Client: The site features a tyrosine where a short loop meets a helix. The target is phosphoribosyl-ATP pyrophosphatase from Gammaproteobacteria: MSEVLQQLARTLEARKGADAGESYVASLHHRGLNKILEKVGEEATEVILAAKDAGKDGGREALIGEVADLWFHCMVMLSHLDIDSGEVVQCLDRRMGVSGHAEKAARAPRDN

My starting nanobody is: EVQLVESGGGLVQAGGSLRLSCVASGITLRLLEMAWYRQPPGNERDWVATIFADEIMYADSVKGRFTVSRDNAKNTLYLQMNSLEPEDTATYYCWDDLNQIWGQGTLVTVSS

Folding the sequences together gives this model.
């Protein structure tokens, strides 16, 4: 699972330099942050609408697709702002447990 | 194993139409940025169109004549080519941007 997200993140970084006339991802970066945020908002709305219909025939697949599109555009947003999407995963990891409390064996390098 | 197989090429007279297919295995097309490229005889490979979800981009030379679509149930990408001109003669390839994979190509010849 994490492997798929890591591969997607690498692809999205590579597409920043692609021809904006030919690549969807490059076109988003070229148009700028406001366009990317517009897509994030649109996909979030589509997720909400699809969730209301998830119990109907085909609704599960539709919802999964809209959530995937939302995640995709969030990752484009992070890439545009030069934020590694792995930092979001690390944030969630810190919330899920006491893993930081259990890491006592080696002192971490000094952080600023 | 990810594979892309194009079909539907052939000989057609100017003004005619063809529909190309790209069948994918090992991946789900609806979650990917996919593209059509073409390579005219003795020339460089040219971009034709890109699709991601419901977003489609076309090269100026084919806009209005070519239409990209996707059938999720068949995991197949289509290129509908109308009003064909001799300049459209090329080997047509589908491209999976995420996995960096080309299909084997299908030859389209447009006679005057």
């Amino acid at each position: 699972m994490s492997e798929v997200l890591q591969q997607l993140a690498r692809t999205l970084e590579a597409r920043k330099g692609a021809d904006a006339g030919e690549s969807y991802v490059a076109s988003l970066h070229h148009r700028g942050l406001n366009k990317i945020l517009e897509k994030v908002g649109e996909e979030a709305t589509e997720v909400i609408l699809a969730a209301k219909d998830a119990g109907k025939d085909g609704g599960r697949e539709a919802l999964i697709g809209e959530v995937a599109d939302l995640w995709f555009h969030c990752m484009v947003m992070l890439s545009h702002l030069d934020i590694d999407s792995g930092e979001v995963v690390q944030c969630l990891d810190r919330r899920m447990g006491v893993s930081g409390h259990a890491e006592k064996a080696a002192r971490a390098p000094r952080d600023n | 194993e990810v594979q892309l197989v194009e079909s539907g090429g052939g000989l057609v007279q100017a003004g005619g139409s063809l529909r190309l297919s790209c069948v994918a295995s090992g991946i789900t097309l609806r979650l990917l940025e996919m593209a059509w490229y073409r390579q005219p005889p003795g020339n460089e490979r040219d971009w034709v169109a890109t699709i991601f979800a419901d977003e489609i981009m076309y090269a100026d030379s084919v806009k209005g004549r070519f239409t990209v679509s996707r059938d999720n149930a068949k995991n197949t990408l289509y290129l509908q080519m109308n009003s064909l001109e001799p300049e459209d003669t090329a080997t047509y390839y589908c491209w999976d941007d995420l996995n960096q994979i080309w299909g084997q190509g299908t030859l389209v010849t447009v006679s005057s």

How do they meet?

Consultant: Every structure and effect here is a prediction, with no binding measurements behind it. Numbering runs sequentially along each chain, without an antibody scheme. That tyrosine, the target's Tyr24, touches the binder's Glu33, Phe52, Glu55 and Met57. Each variant builds on the best design so far, the reference, which is initially your sequence.

Client: Does E55R, in CDR2, favour or disfavour binding?

Consultant: It is predicted to disfavour binding. The binder's Glu55 packs against the target's Tyr24 and forms a salt bridge with its Lys39. Arginine gives no reliable pose, plausibly because it replaces that attraction with repulsion.

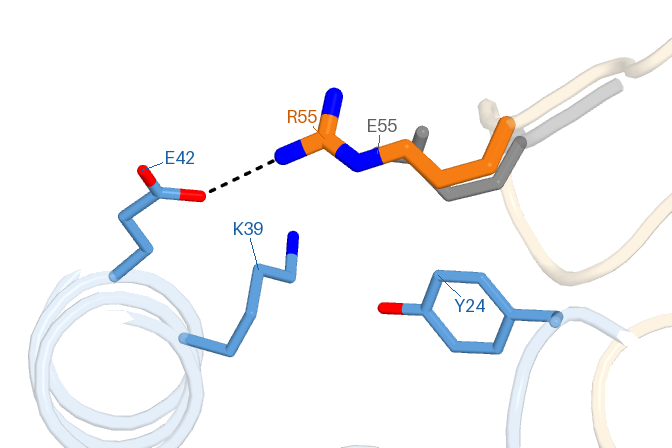
E55R near the target's Tyr24, Lys39 and Glu42, with the old side chain gray, the new one orange and target residues blue. Each close-up shows one of several predicted models, with close polar atoms joined by dashes; a bond that most other predictions lack is treated as absent in the text.

Client: What do E33V, F52Q and M57K do together?

Consultant: They weaken predicted binding. All three original residues touch the target's Tyr24, and the binder's Glu33, in CDR1, also hydrogen-bonds to its backbone. The variant has no dependable placement, and blame cannot be divided among the swaps.

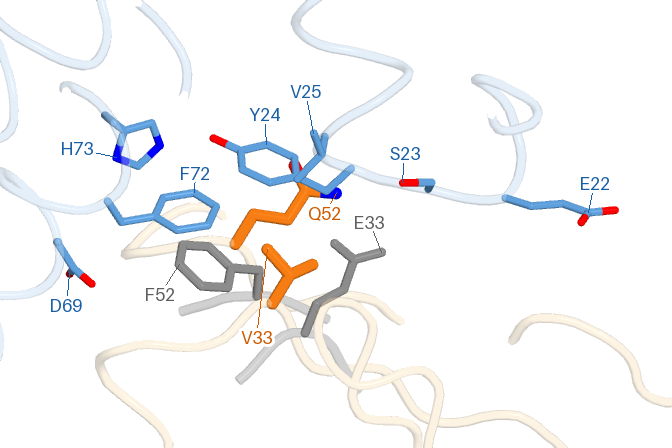
E33V and F52Q with the target's Tyr24, Phe72 and His73.

Client: Does combining E33S, D97W and N99S improve binding, or is it a liability?

Consultant: It's a predicted liability. The swaps remove the acids that bond to the target's Tyr24 backbone and Arg15, while the binder's Asn99, in CDR3, only grazes the target's Gln7. With no trustworthy pose, the cause stays open.

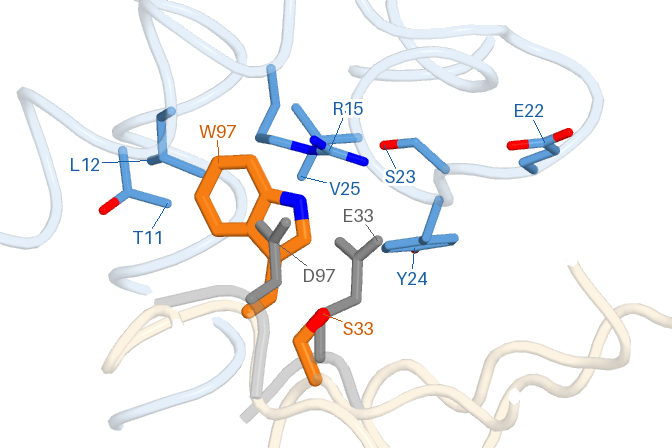
D97W and E33S laid onto the reference pose, near the target's Arg15 and Tyr24.

Client: Is the M57N variant likely to gain or lose affinity?

Consultant: It is expected to lose affinity. The binder's Met57, in CDR2, lies along the target's Gly21 to Tyr24. Shorter, polar asparagine probably cannot cover that stretch, and no convincing complex emerges.

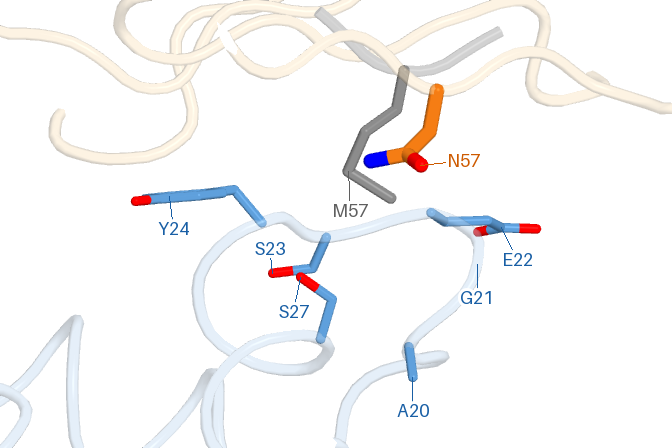
M57N beside the target's Gly21, Glu22, Ser23 and Tyr24.

Client: Do F52I, M57N and L98Y together favour binding?

Consultant: They disfavour it in the prediction, leaving the pose uncertain. The binder's Phe52 normally meets the target's Tyr24, Phe72 and His73, and its Leu98 meets Leu8 and Thr11. M57N already hurts alone, so this says little about its companions.

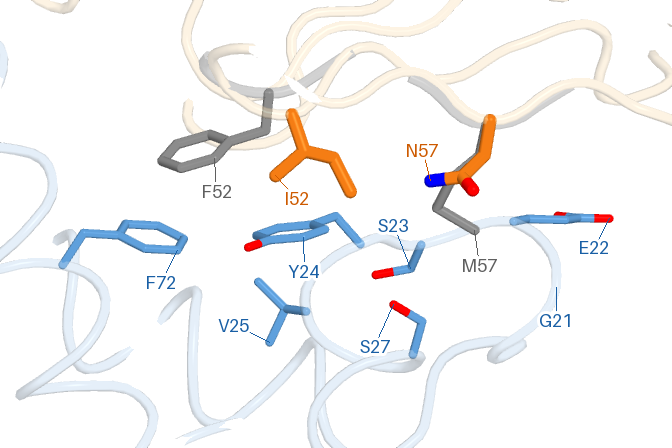
F52I and M57N laid onto the reference pose, near the target's Ser23, Tyr24 and Phe72.

Client: What do E33V, D97E and L98F do to binding?

Consultant: Nothing notable; predicted binding holds steady. Valine still touches the target's Tyr24 but loses the hydrogen bond. Glutamate keeps the bridge to the target's Arg15 and reaches Ser23, while phenylalanine trades Leu8 for Phe72. Gains and losses may cancel, and the reference stays.

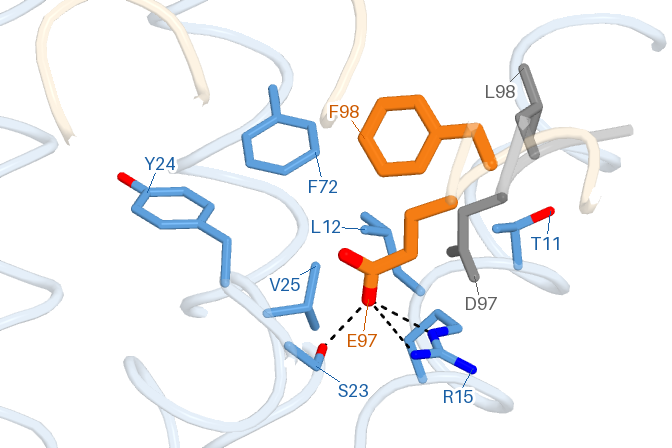
D97E and L98F with the target's Thr11, Arg15, Ser23 and Phe72.

Client: Are L31F, A53S and D97S an improvement or a liability?

Consultant: They improve predicted binding, and all three enter the reference. In CDR1, leucine only brushes the target's Ala68, whereas phenylalanine rests on Gly65 and Ala68, whose small size leaves room for a ring. In CDR2, the new serine hydrogen-bonds to the target's Asp69.

D97S gives up the Arg15 bridge, but the binder's Trp95 now packs against that arginine, and its Glu33 and Trp47 gain hydrogen bonds to the target's loop. No single swap can claim the credit.

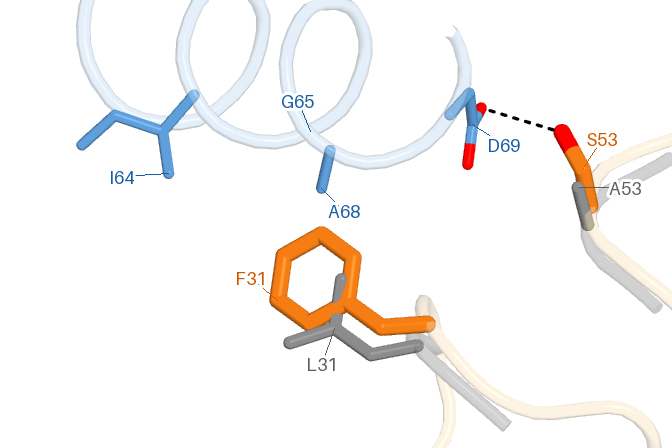
L31F and A53S with the target's Gly65, Ala68 and Asp69.

Client: Would F52R, S53T and N99E together gain or lose affinity?

Consultant: They are expected to lose a great deal, and no reliable pose remains. The swaps replace a ring that sits among target aromatics and alter residues hydrogen-bonded to the target's Asp69 and Gln7. Charge in the aromatic patch is one possible cause.

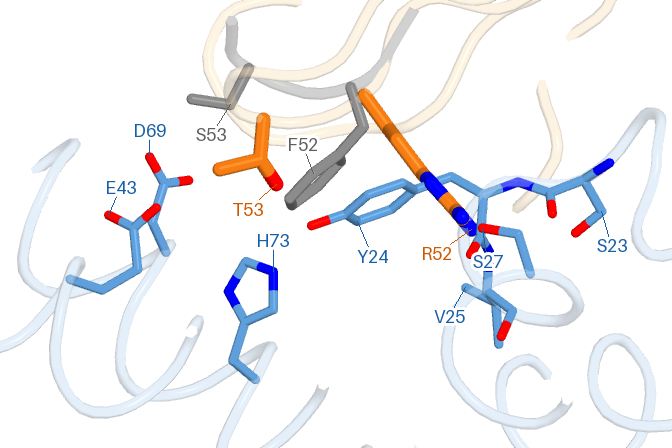
F52R and S53T laid onto the reference pose, near the target's Tyr24, Asp69 and His73.

Client: Does L98W favour or disfavour binding?

Consultant: It is predicted to do neither, so it is not kept. Tryptophan retains the target's Leu8 but loses leucine's packing and backbone hydrogen bond with Thr11. This CDR3 position seems to tolerate bulk.

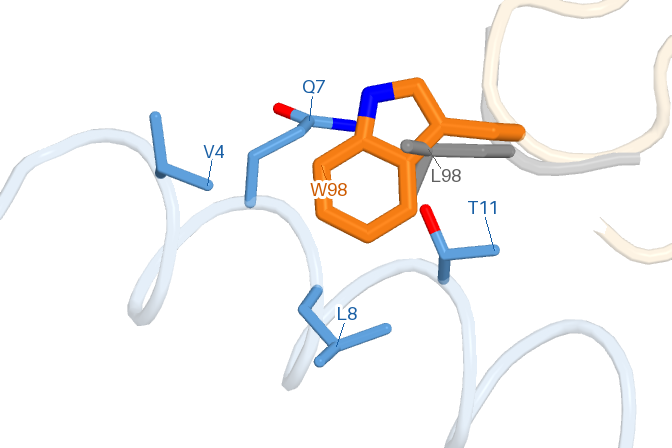
L98W beside the target's Leu8 and Thr11.

Client: What do R30G, S97K and L98K do?

Consultant: They weaken modelled binding severely, with no credible pose. The binder's Arg30, in CDR1, had bridged to the target's Glu66, which glycine cannot do. The two lysines would also bring positive charge near the target's Arg15. Either could matter.

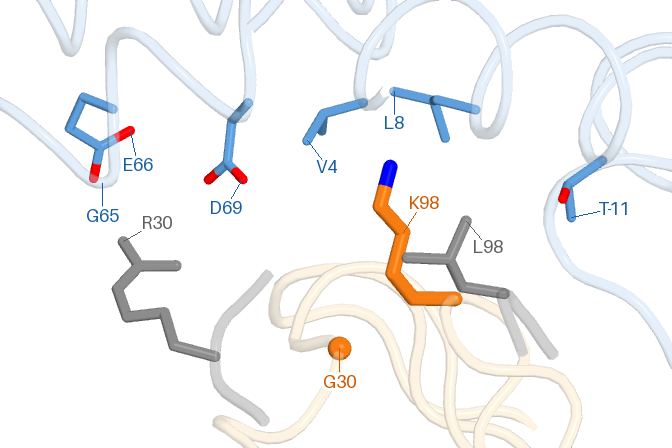
L98K and R30G laid onto the reference pose, near the target's Leu8, Thr11 and Glu66.

Client: Does L32T, in CDR1, improve binding, or is it a liability?

Consultant: Neither; it's predicted to be neutral, and the reference stands. Neither side chain touches the target steadily. The binder's Trp47 and Leu98 lose some contacts, at no evident cost.

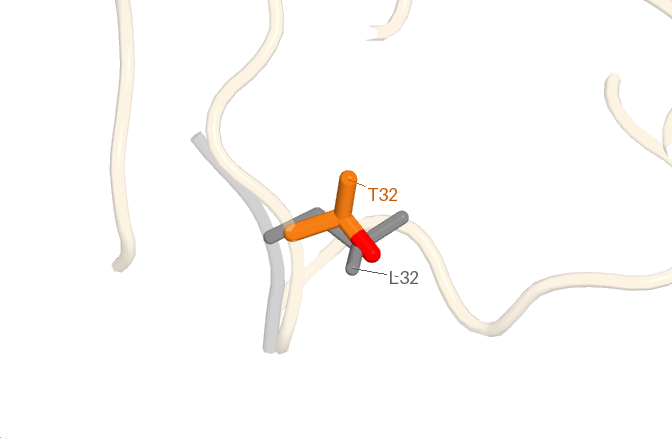
L32T, with no target residue close enough to be drawn.

Client: Is a variant with F52W, W95L and L98V likely to gain or lose affinity?

Consultant: It is expected to lose affinity. The new tryptophan keeps the target's Tyr24 and Phe72 but misses His73, leucine abandons Arg15, and valine retains only Thr11. The binder's Tyr37 gains a hydrogen bond to the target's Glu22, but CDR1 loses contacts, including Arg30's salt bridge. The cost may be spread across the interface.

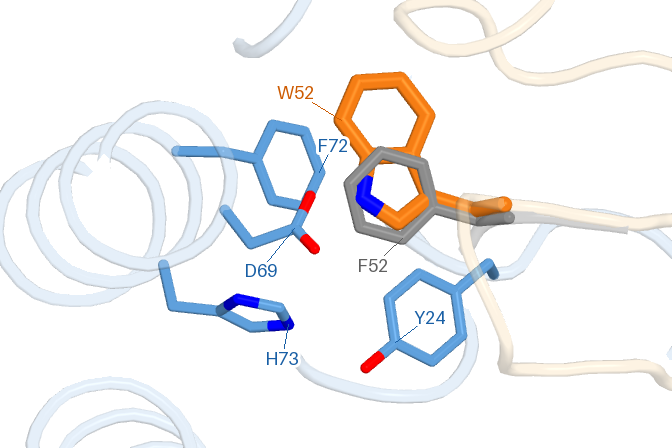
F52W with the target's Tyr24, Asp69, Phe72 and His73.

Client: Does E55P favour or disfavour binding?

Consultant: It strongly disfavours predicted binding, and the pose becomes unreliable. Proline cannot bridge to the target's Lys39 and may distort CDR2. Since arginine also fares badly, the binder's Glu55 appears valuable despite lying near the target's like-charged Glu42.

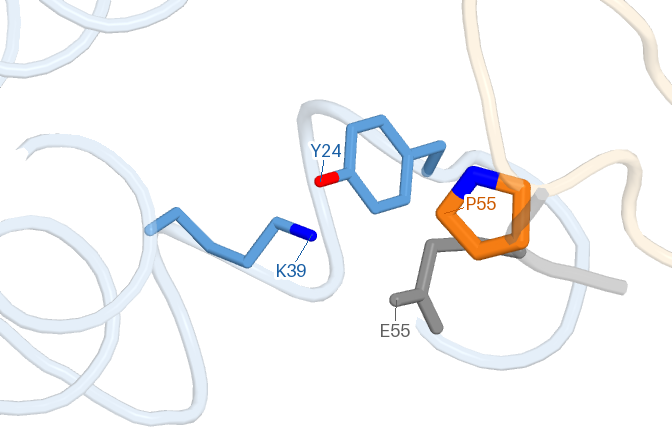
E55P beside the target's Tyr24 and Lys39.

Client: What does T50R, in CDR2, do to binding?

Consultant: It weakens computed binding greatly. The binder's Thr50 hydrogen-bonds to the backbone of the target's Glu22. Arginine yields no dependable pose, probably because it is too long for such close quarters, even with an acid nearby.

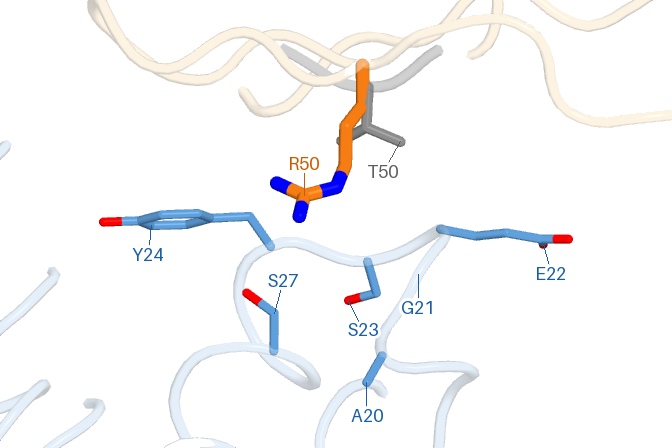
T50R with the target's Gly21, Glu22, Ser23 and Tyr24.

Client: Is M57T an improvement or a liability?

Consultant: It's a liability in the prediction. Threonine merely skims the target's Gly21, where methionine reaches through to Tyr24, and the binder's Trp47 loses its hydrogen bond to the Glu22 backbone. As with asparagine, a short polar side chain seems to leave this stretch uncovered.

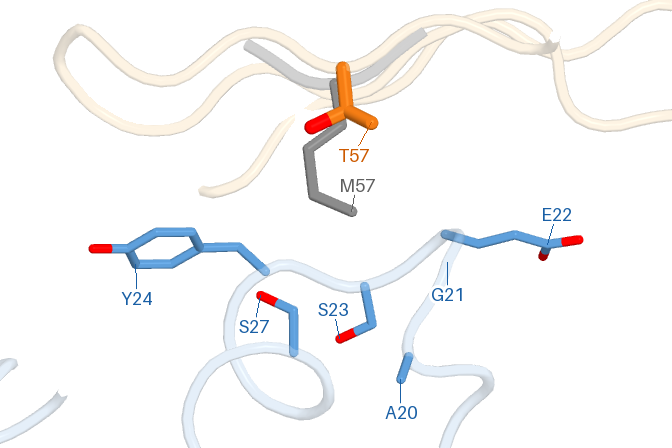
M57T beside the target's Gly21, Glu22, Ser23 and Tyr24.

Client: Would L29V, D54K and L98F together gain or lose affinity?

Consultant: They are expected to gain affinity, and all three join the reference. In CDR2, aspartate makes no steady contact, whereas lysine bridges to the target's Glu43 and Glu66. Phenylalanine exchanges the target's Leu8 for Arg15 and Phe72 while still packing on Thr11. The binder's position 29 stays out of contact, and its Tyr37 takes over from Trp47 in hydrogen-bonding to the target's Glu22.

The lysine's charge match is a tempting explanation, especially as L98F also appears in a neutral variant, but no swap is isolated.

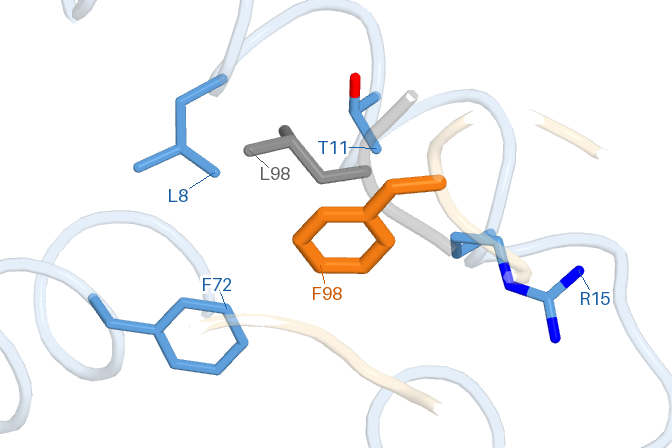
L98F with the target's Leu8, Thr11, Arg15 and Phe72.

Client: Does I56T, in CDR2, favour or disfavour binding?

Consultant: It does neither in the prediction and is left out. Although its neighbours are at the interface, the binder's position 56 makes no lasting target contact with either side chain.

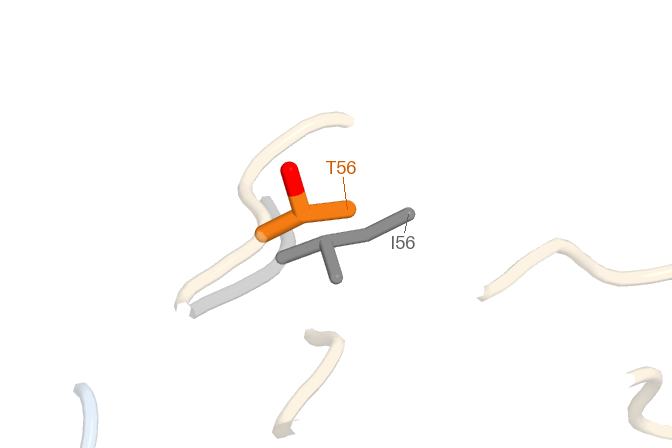
I56T, with no target residue near enough to show.

Client: What does L32T do on the current reference?

Consultant: It strengthens predicted binding and is carried forward. Neither leucine nor threonine holds a target contact, so contacts don't explain the gain. The same swap is neutral on the earlier reference, so any benefit may be indirect and depend on the surrounding sequence.

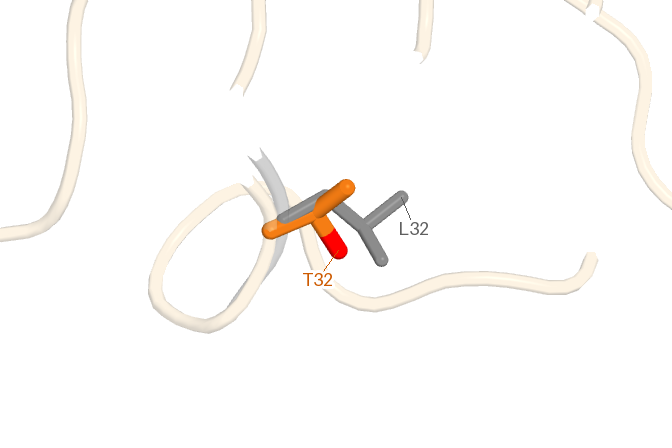
L32T, with no target residue within drawing range.

Client: Does S97I, in CDR3, improve binding, or is it a liability?

Consultant: It's a large predicted liability. Serine, in this reference, and isoleucine both touch the target's Arg15. With isoleucine, however, the binder's Glu33 loses its bonds to the target's Arg15 and Ser23, and its Phe31 leaves Ala68, although Trp47 regains its hydrogen bond. The branched, nonpolar side chain may disturb the polar network around the arginine.

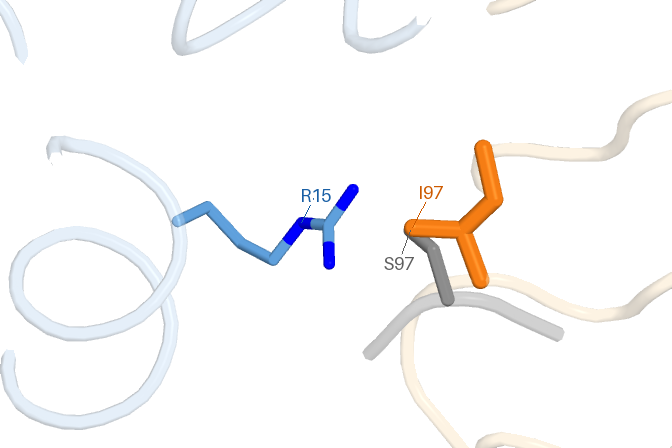
S97I beside the target's Arg15.

Client: Which design comes out best overall?

Consultant: The one carrying L29V, L31F, L32T, A53S, D54K, D97S and L98F. It is predicted to bind far better than the start, with a confidently modelled interface: EVQLVESGGGLVQAGGSLRLSCVASGITVRFTEMAWYRQPPGNERDWVATIFSKEIMYADSVKGRFTVSRDNAKNTLYLQMNSLEPEDTATYYCWDSFNQIWGQGTLVTVSS

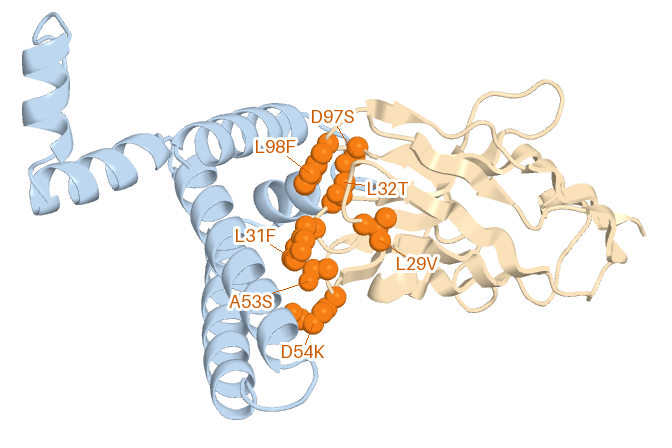
The final complex, with the target pale blue, the binder pale orange and side chains differing from the start as orange spheres.

Client: So what does this target want from a binder?

Consultant: The predictions favor close coverage of the target's Gly21 to Tyr24. Single swaps give the firmest evidence: the binder's long, nonpolar Met57 along that stretch, its compact Thr50 at the Glu22 backbone, and its acidic Glu55 facing Lys39. The best design also keeps aromatic Phe52 against the target's Tyr24 and Phe72, and Glu33 linking Arg15, Ser23 and the Tyr24 and Val25 backbone.

Around that core, the evidence comes mostly from combined swaps. The target's acidic patch of Glu43, Glu66 and Asp69 suits the binder's positively charged Lys54 and Arg30, along with the Ser53 hydroxyl. Rings fit at the binder's Phe31, over Gly65 and Ala68, and at Trp95 and Phe98, against Arg15, where small, polar Ser97 also sits.

In the binder, the predictions argue against short polar residues at 57, arginine at 50, arginine or proline at 55, and isoleucine at 97.